Substitutions in a nanobody directed at a Clostridium cysteine-rich VLP domain-containing protein

The target was a cysteine-rich VLP domain-containing protein from Clostridium, or possibly one domain of it: MRKVDNCKACSASVNVPQKDIDKALEDLKRIKKIKLADDETYIDRLKICSSCQCLEYNTTCNQCGCIVQIKAKVKDSRCPYPKNSKW

The starting nanobody, numbered sequentially rather than by an antibody scheme, was: EVQLVESGGGLVQPGGSLRLSCAASGFTFSFFPMSWVRQAPGKGLEWVATISAKGRVTWYVDSVKGRFTISRDNAKKSLYLQMNSLRAEDTAVYYCAANSLKRGPRDPDFLYRGQGTLVTVSS

All structures and binding outcomes described here were computed predictions, and none was measured experimentally.

The first candidate carried alanine in place of Pro33 in CDR1 and proline in place of Arg103 in CDR3. Pro33 had rested against target Cys66, while Arg103 had grazed target Lys71. The substitutions were predicted to make the nanobody bind worse. It could no longer be placed confidently on the target, and the two effects could not be separated.

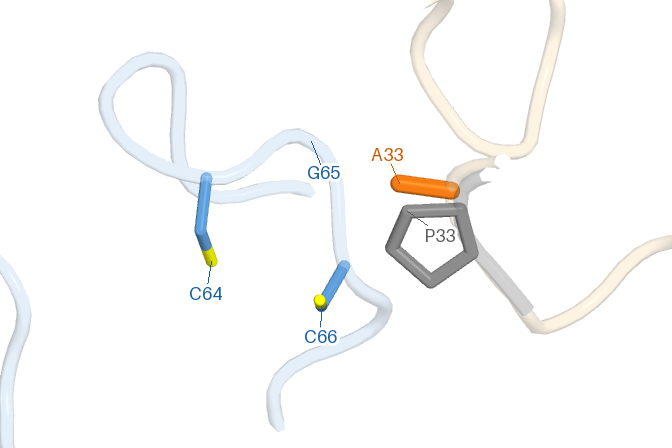
Alanine in place of Pro33, with the old side chain gray, the new one orange, and target Cys64, Gly65 and Cys66 blue. In every panel, a dashed line is a polar contact in that particular model; only those that persist from model to model count as bonds in the text.

The next candidate had lysine in place of Thr28, a CDR1 residue hydrogen-bonded to target Asp27. Given this substitution, binding was expected to diminish. No reliable complex emerged, suggesting that a long, positive side chain was a poor replacement for the short hydroxyl-bearing one, even beside an acid.

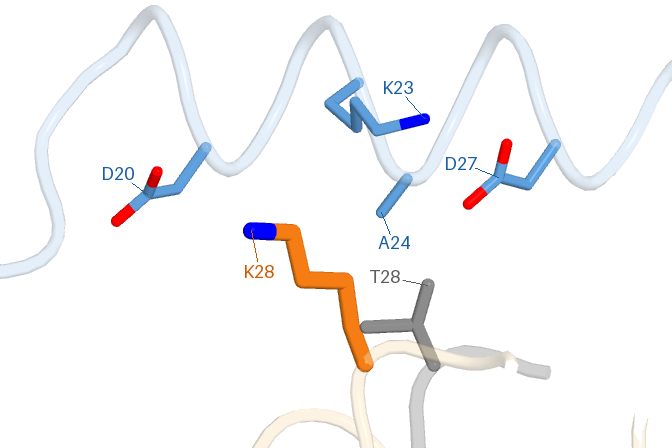
Lysine in place of Thr28, with target Lys23, Ala24 and Asp27.

Histidine was then put in place of Phe31, whose ring reached from CDR1 to target Val16, Asp20, Ile21, Ala24, Ile67 and Ile70. Following this substitution, predicted binding was reduced. The binding mode became uncertain, probably because the polar imidazole suited this largely hydrophobic patch poorly.

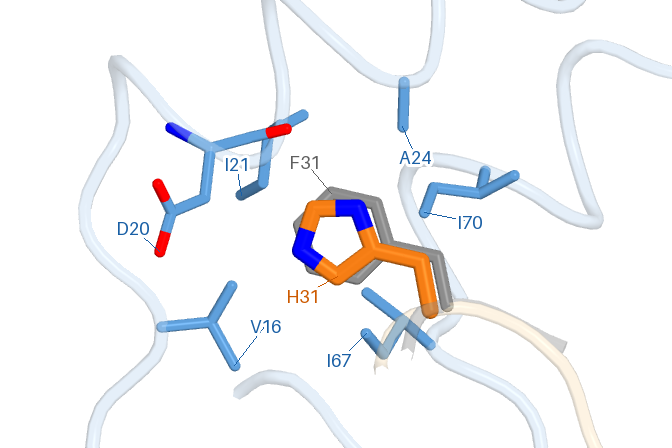
Histidine in place of Phe31, with target Val16, Ile21, Ile67 and Ile70.

Another candidate combined lysine in place of Ser100 with methionine in place of Gly104, both in CDR3. The serine had lightly touched target Ile34 and Val74, and the glycine target Pro80. The pair appeared detrimental to predicted binding. No dependable structure resulted, although larger side chains may have disturbed the shape of the loop.

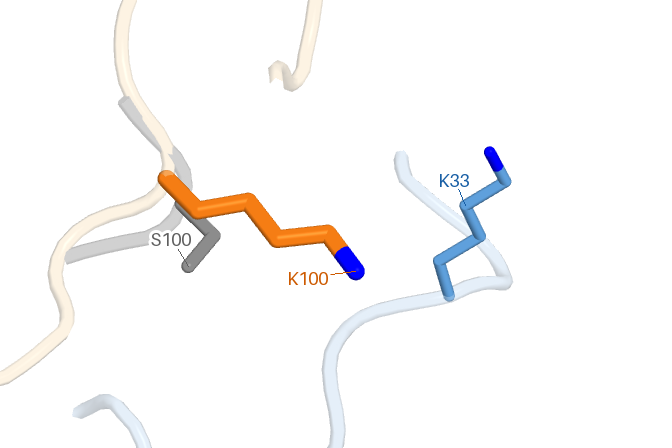
Lysine in place of Ser100, with target Lys33.

Methionine in place of Pro33 was next paired with tryptophan in place of Lys54 in CDR2. The original residues had lain against target Cys66 and Ile67, respectively. This form was predicted to perform worse than the current lead, still the starting nanobody. Its position on the target was unresolved, and added bulk at either site could have been responsible.

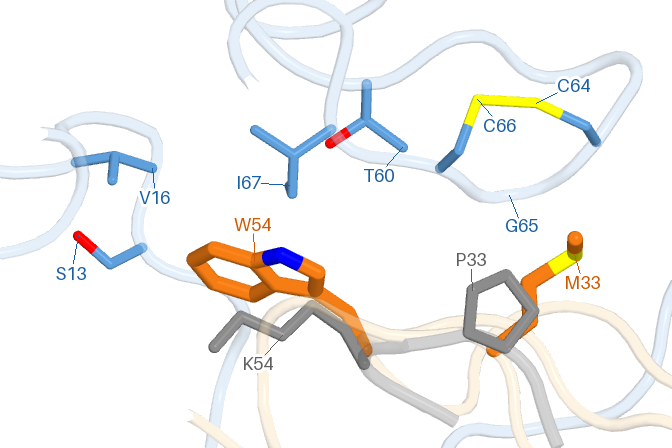
Tryptophan in place of Lys54 and methionine in place of Pro33, with target Val16, Cys66 and Ile67.

The sixth candidate had glycine in place of Ser52, a CDR2 residue lying against target Gly65. This was predicted to make the nanobody bind better, and it became the current lead. Gly52 scarcely reached that glycine, but binder Trp59 gained contact with target Gln63 and Cys64, and the backbone of binder Leu101 formed a hydrogen bond to target Ser77. Removing the side chain may have let neighboring residues settle closer.

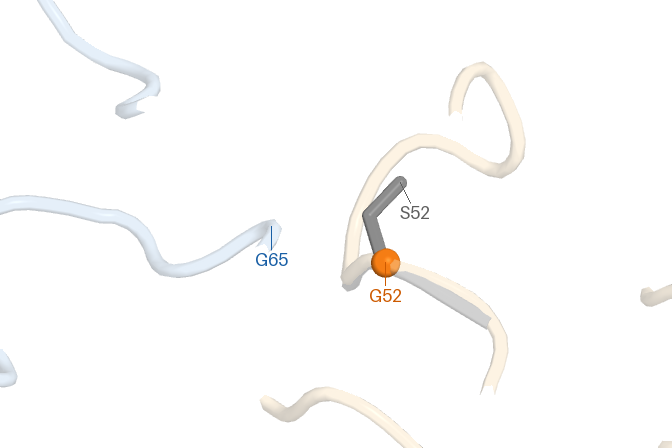
Glycine in place of Ser52, with target Gly65.

To this lead were added methionine in place of Arg56 in CDR2 and tyrosine in place of Lys102 in CDR3. Arg56 had contacted target Tyr57, while Lys102 had touched target Asp76 and shared a backbone hydrogen bond with target Arg78. Given both substitutions, binding was expected to improve, and both were carried forward. The new residues preserved those contacts, and Tyr102 also met target Ile34 and Val74 and hydrogen-bonded to the backbone of target Lys33. Binder Asp109 gained a salt bridge to that lysine, and the backbones of binder Thr28 and Arg103 bonded to target Asp27 and Lys71, respectively. The broader interface plausibly helped, but neither substitution could be credited alone.

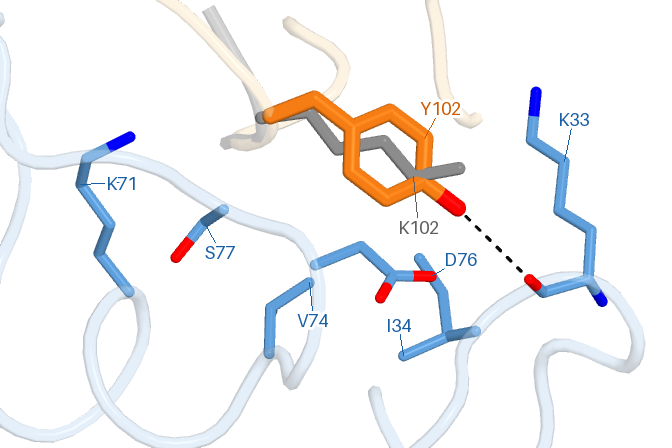
Tyrosine in place of Lys102, with target Lys33, Ile34, Val74 and Asp76.

The next candidate had tyrosine in place of Ser100, which now lacked a stable target contact, and aspartate in place of Tyr102, which held the contacts just described. Following these substitutions, predicted binding was greatly reduced. Tyr100 reached target Val74, but Asp102 only brushed target Lys71, Ser77 and Arg78, without the backbone bond. Crowding by the new ring, or repulsion from target Asp76, may have displaced the loop.

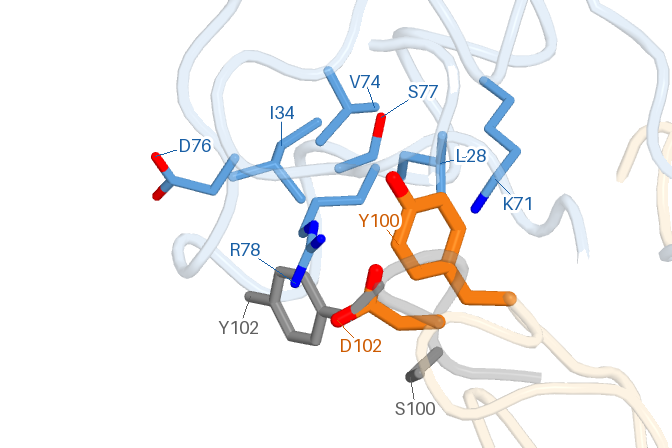
Aspartate in place of Tyr102 and tyrosine in place of Ser100, with target Ile34, Val74, Asp76 and Arg78.

Tryptophan in place of Pro33 was then combined with serine in place of Val57 in CDR2. The proline had sat against target Cys66, and the valine had skimmed target Asn62 and Gly65. The combination appeared severely detrimental to predicted binding. No credible arrangement was obtained, possibly because the indole was too large, although the serine could also have contributed.

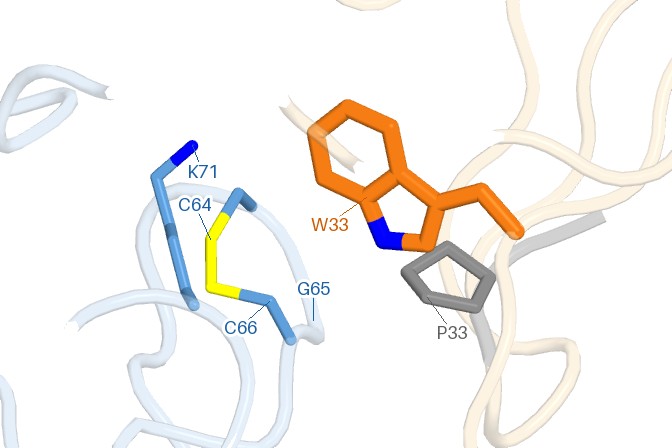
Tryptophan in place of Pro33, with target Cys64, Gly65 and Cys66.

The tenth candidate carried leucine in place of Lys54, which had contacted target Ile67. Against the target, this form was predicted to perform far worse than the current lead. Leucine touched target Val14, Val16 and Ile67, yet the backbone bonds from binder Tyr102 to target Arg78 and from binder Arg103 to target Lys71 disappeared. Extra hydrophobic contact at CDR2 may have shifted the nanobody at the expense of CDR3.

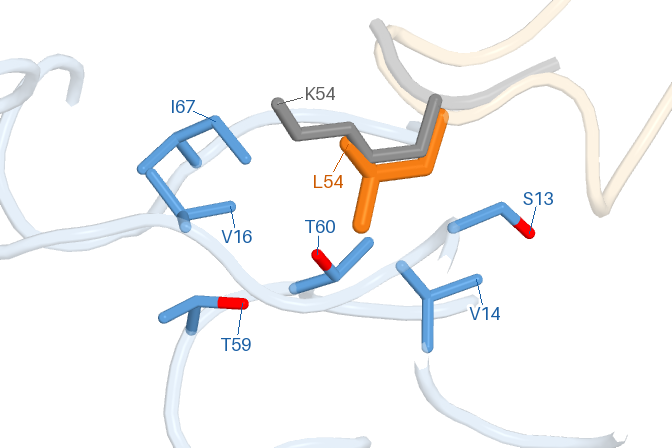
Leucine in place of Lys54, with target Val14, Val16 and Ile67.

Isoleucine was next put in place of Leu101, a CDR3 residue that touched target Val74 and bonded through its backbone to target Lys71. This was predicted to make the nanobody bind worse. Isoleucine kept those interactions and added packing against target Leu28, Cys66 and Lys71, but binder Tyr102 and Arg103 again lost their backbone bonds. Branching closer to the main chain may have distorted the loop.

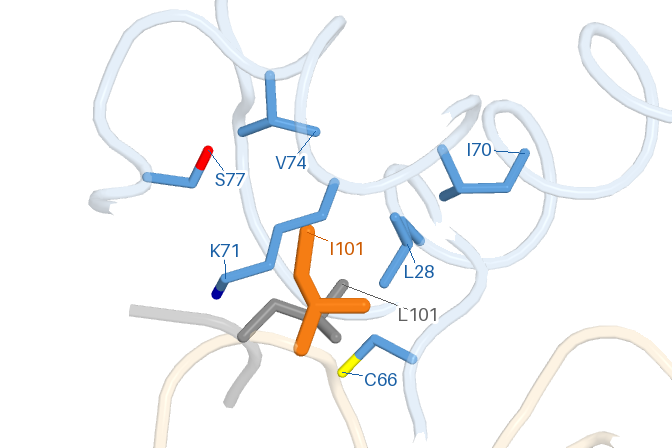
Isoleucine in place of Leu101, with target Leu28, Cys66, Lys71 and Val74.

Another candidate had lysine in place of Tyr102 and glycine in place of Arg103. The tyrosine had engaged target Lys33, Ile34, Val74, Asp76 and Arg78, and the arginine backbone had bonded to target Lys71. Given this pair, binding was expected to diminish. Lys102 retained only target Val74 and Asp76, and Gly103 hardly reached target Lys71. Both backbone bonds were lost, perhaps because glycine loosened the loop.

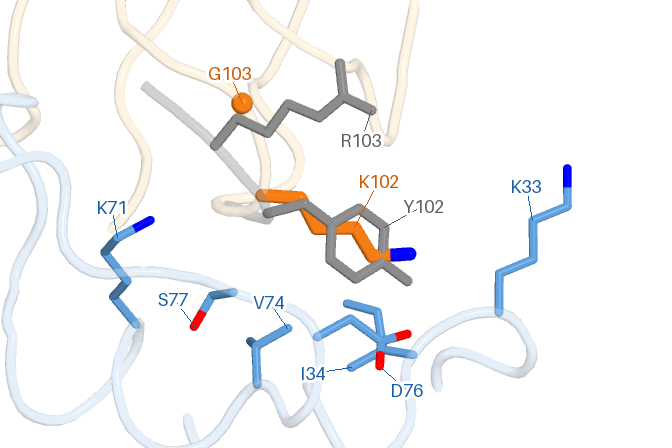
Lysine in place of Tyr102 and glycine in place of Arg103, with target Lys71, Val74 and Asp76.

Tyrosine was then introduced alone in place of Pro33, the neighbor of target Cys66. Following this substitution, predicted binding was sharply reduced. The complex could not be modelled with confidence, which suggested that the site had little room for an aromatic ring or depended on the rigidity of proline.

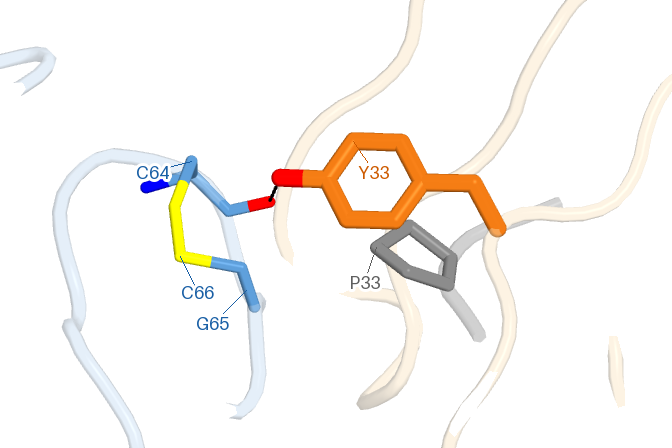
Tyrosine in place of Pro33, with target Cys64, Gly65 and Cys66.

The next candidate had asparagine in place of Phe27, a CDR1 residue in marginal contact with target Asp27. The substitution appeared highly detrimental to predicted binding. Asparagine was equally peripheral, but binder Phe31 lost target Ile21, and binder Thr28 and Tyr102 lost their backbone bonds to target Asp27 and Arg78. The phenylalanine probably supported the fold of CDR1 from within.

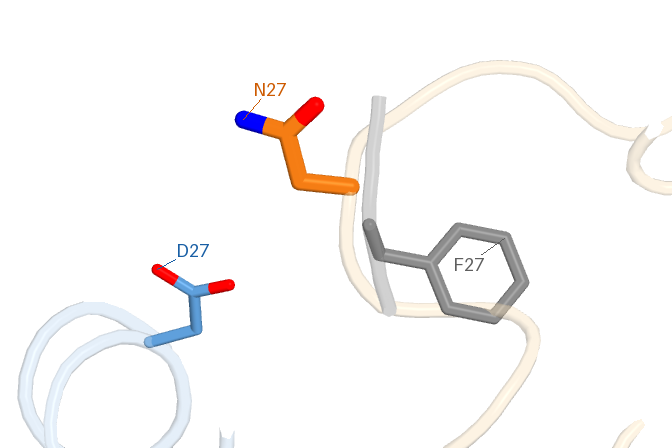
Asparagine in place of Phe27, with target Asp27.

Methionine was then put in place of Phe31, which still covered target Val16, Asp20, Ile21, Ala24, Ile67 and Ile70. This form was predicted to perform far better than the current lead and replaced it. Met31 gave up target Ile21 and Ile70 while keeping the rest, binder Leu101 regained packing against target Lys71, and binder Met56 left target Tyr57. These contacts did not explain so large a gain, although a flexible nonpolar chain may have fitted the patch more easily than either phenylalanine or histidine.

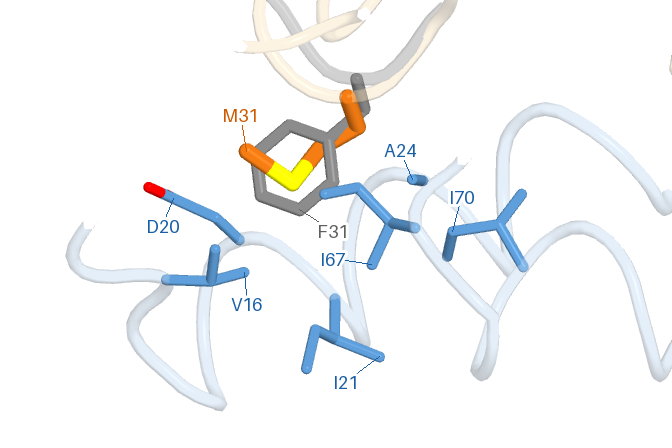
Methionine in place of Phe31, with target Val16, Asp20, Ala24 and Ile67.

The sixteenth candidate carried arginine in place of Thr28, which touched target Ala24 and bonded to target Asp27 through both side chain and backbone. This was predicted to make the nanobody bind much worse. Arginine formed a salt bridge with that aspartate but lay close to target Lys23, and binder Phe32 lost target Ala24 and Ile70. Repulsion between like charges, or excess length, could account for both this result and the earlier one with lysine.

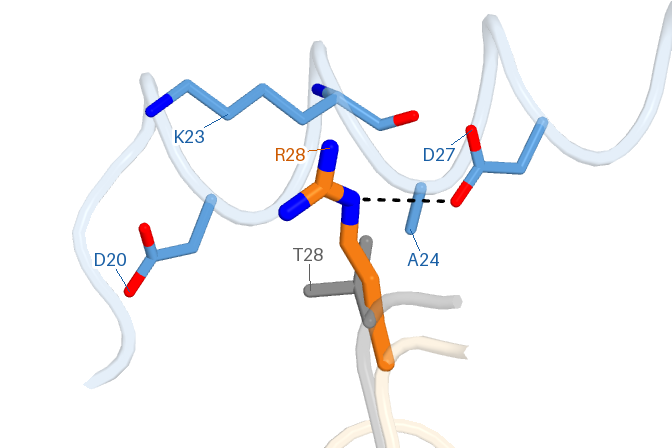
Arginine in place of Thr28, with target Lys23, Ala24 and Asp27.

Leucine in place of Pro33 was next combined with phenylalanine in place of Leu101. Pro33 had contacted target Cys66, and Leu101 target Lys71, Val74 and Ser77. Given these substitutions, binding was expected to diminish greatly. Leu33 met target Gly65 and Cys66, while Phe101 engaged target Cys66, Ile70 and Lys71 but lost Val74 and Ser77. Two enlarged residues converging on one cysteine may have crowded the interface.

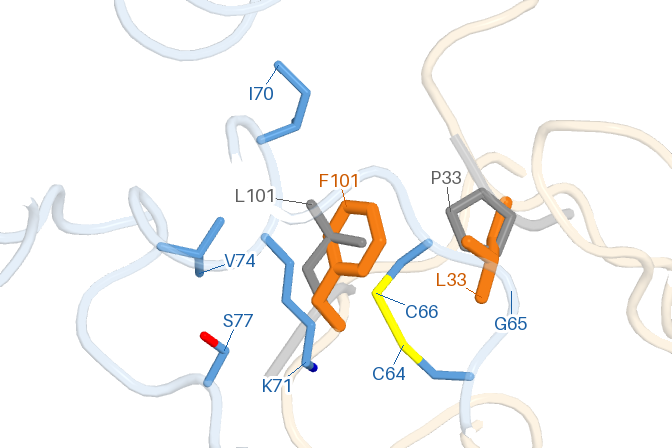
Phenylalanine in place of Leu101 and leucine in place of Pro33, with target Gly65, Cys66, Ile70 and Lys71.

Lysine was then introduced alone in place of Tyr102, which lay against target Ile34, Val74 and Asp76 and shared a backbone bond with target Arg78. Following this substitution, predicted binding was essentially unaltered, and the current lead was retained. Lysine kept the aspartate contact and the backbone bond, although binder Asp109 lost its salt bridge to target Lys33. In this background, the main chain apparently mattered more than the ring.

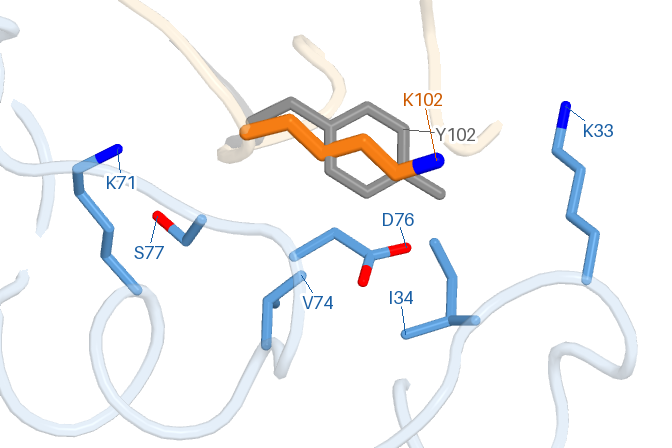
Lysine in place of Tyr102, with target Ile34, Val74 and Asp76.

The best design overall carried Met31, Gly52, Met56 and Tyr102, had a confidently modelled interface, and was predicted to bind far better than the starting nanobody. Its sequence was: EVQLVESGGGLVQPGGSLRLSCAASGFTFSMFPMSWVRQAPGKGLEWVATIGAKGMVTWYVDSVKGRFTISRDNAKKSLYLQMNSLRAEDTAVYYCAANSLYRGPRDPDFLYRGQGTLVTVSS

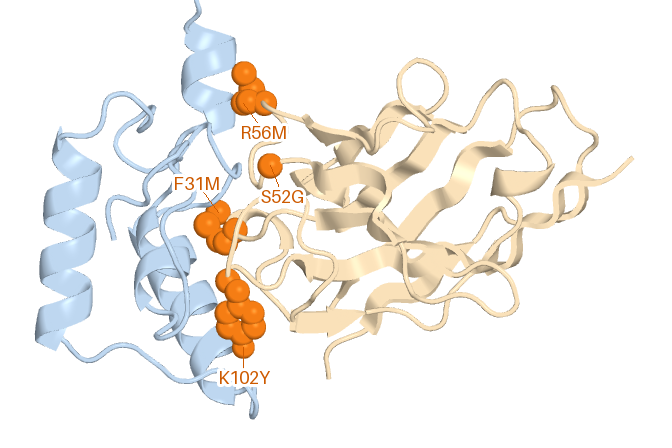
The final complex, with the target pale blue, the nanobody pale orange, and side chains differing from the start as orange spheres.

Taken together, the predictions favored a flexible, nonpolar methionine at binder position 31, against target Val16, Ala24 and Ile67. Elsewhere in CDR1 they favored threonine at 28 to hydrogen-bond with target Asp27, proline at 33 against target Cys66, and phenylalanine at 27, probably as internal support. In CDR2 they preferred glycine at 52 and lysine at 54, with binder Ala53 and Trp59 holding the target loop around Gly65. In CDR3 they favored leucine at 101 and backbone bonds to target Lys71 and Arg78, with either tyrosine or lysine acceptable at 102 in the best design.

The predictions disfavored long positive side chains at binder position 28, histidine at 31, bulk at 33, leucine at 54 and isoleucine at 101. Additional local packing did not improve predicted binding when it came with the loss of the CDR3 backbone bonds.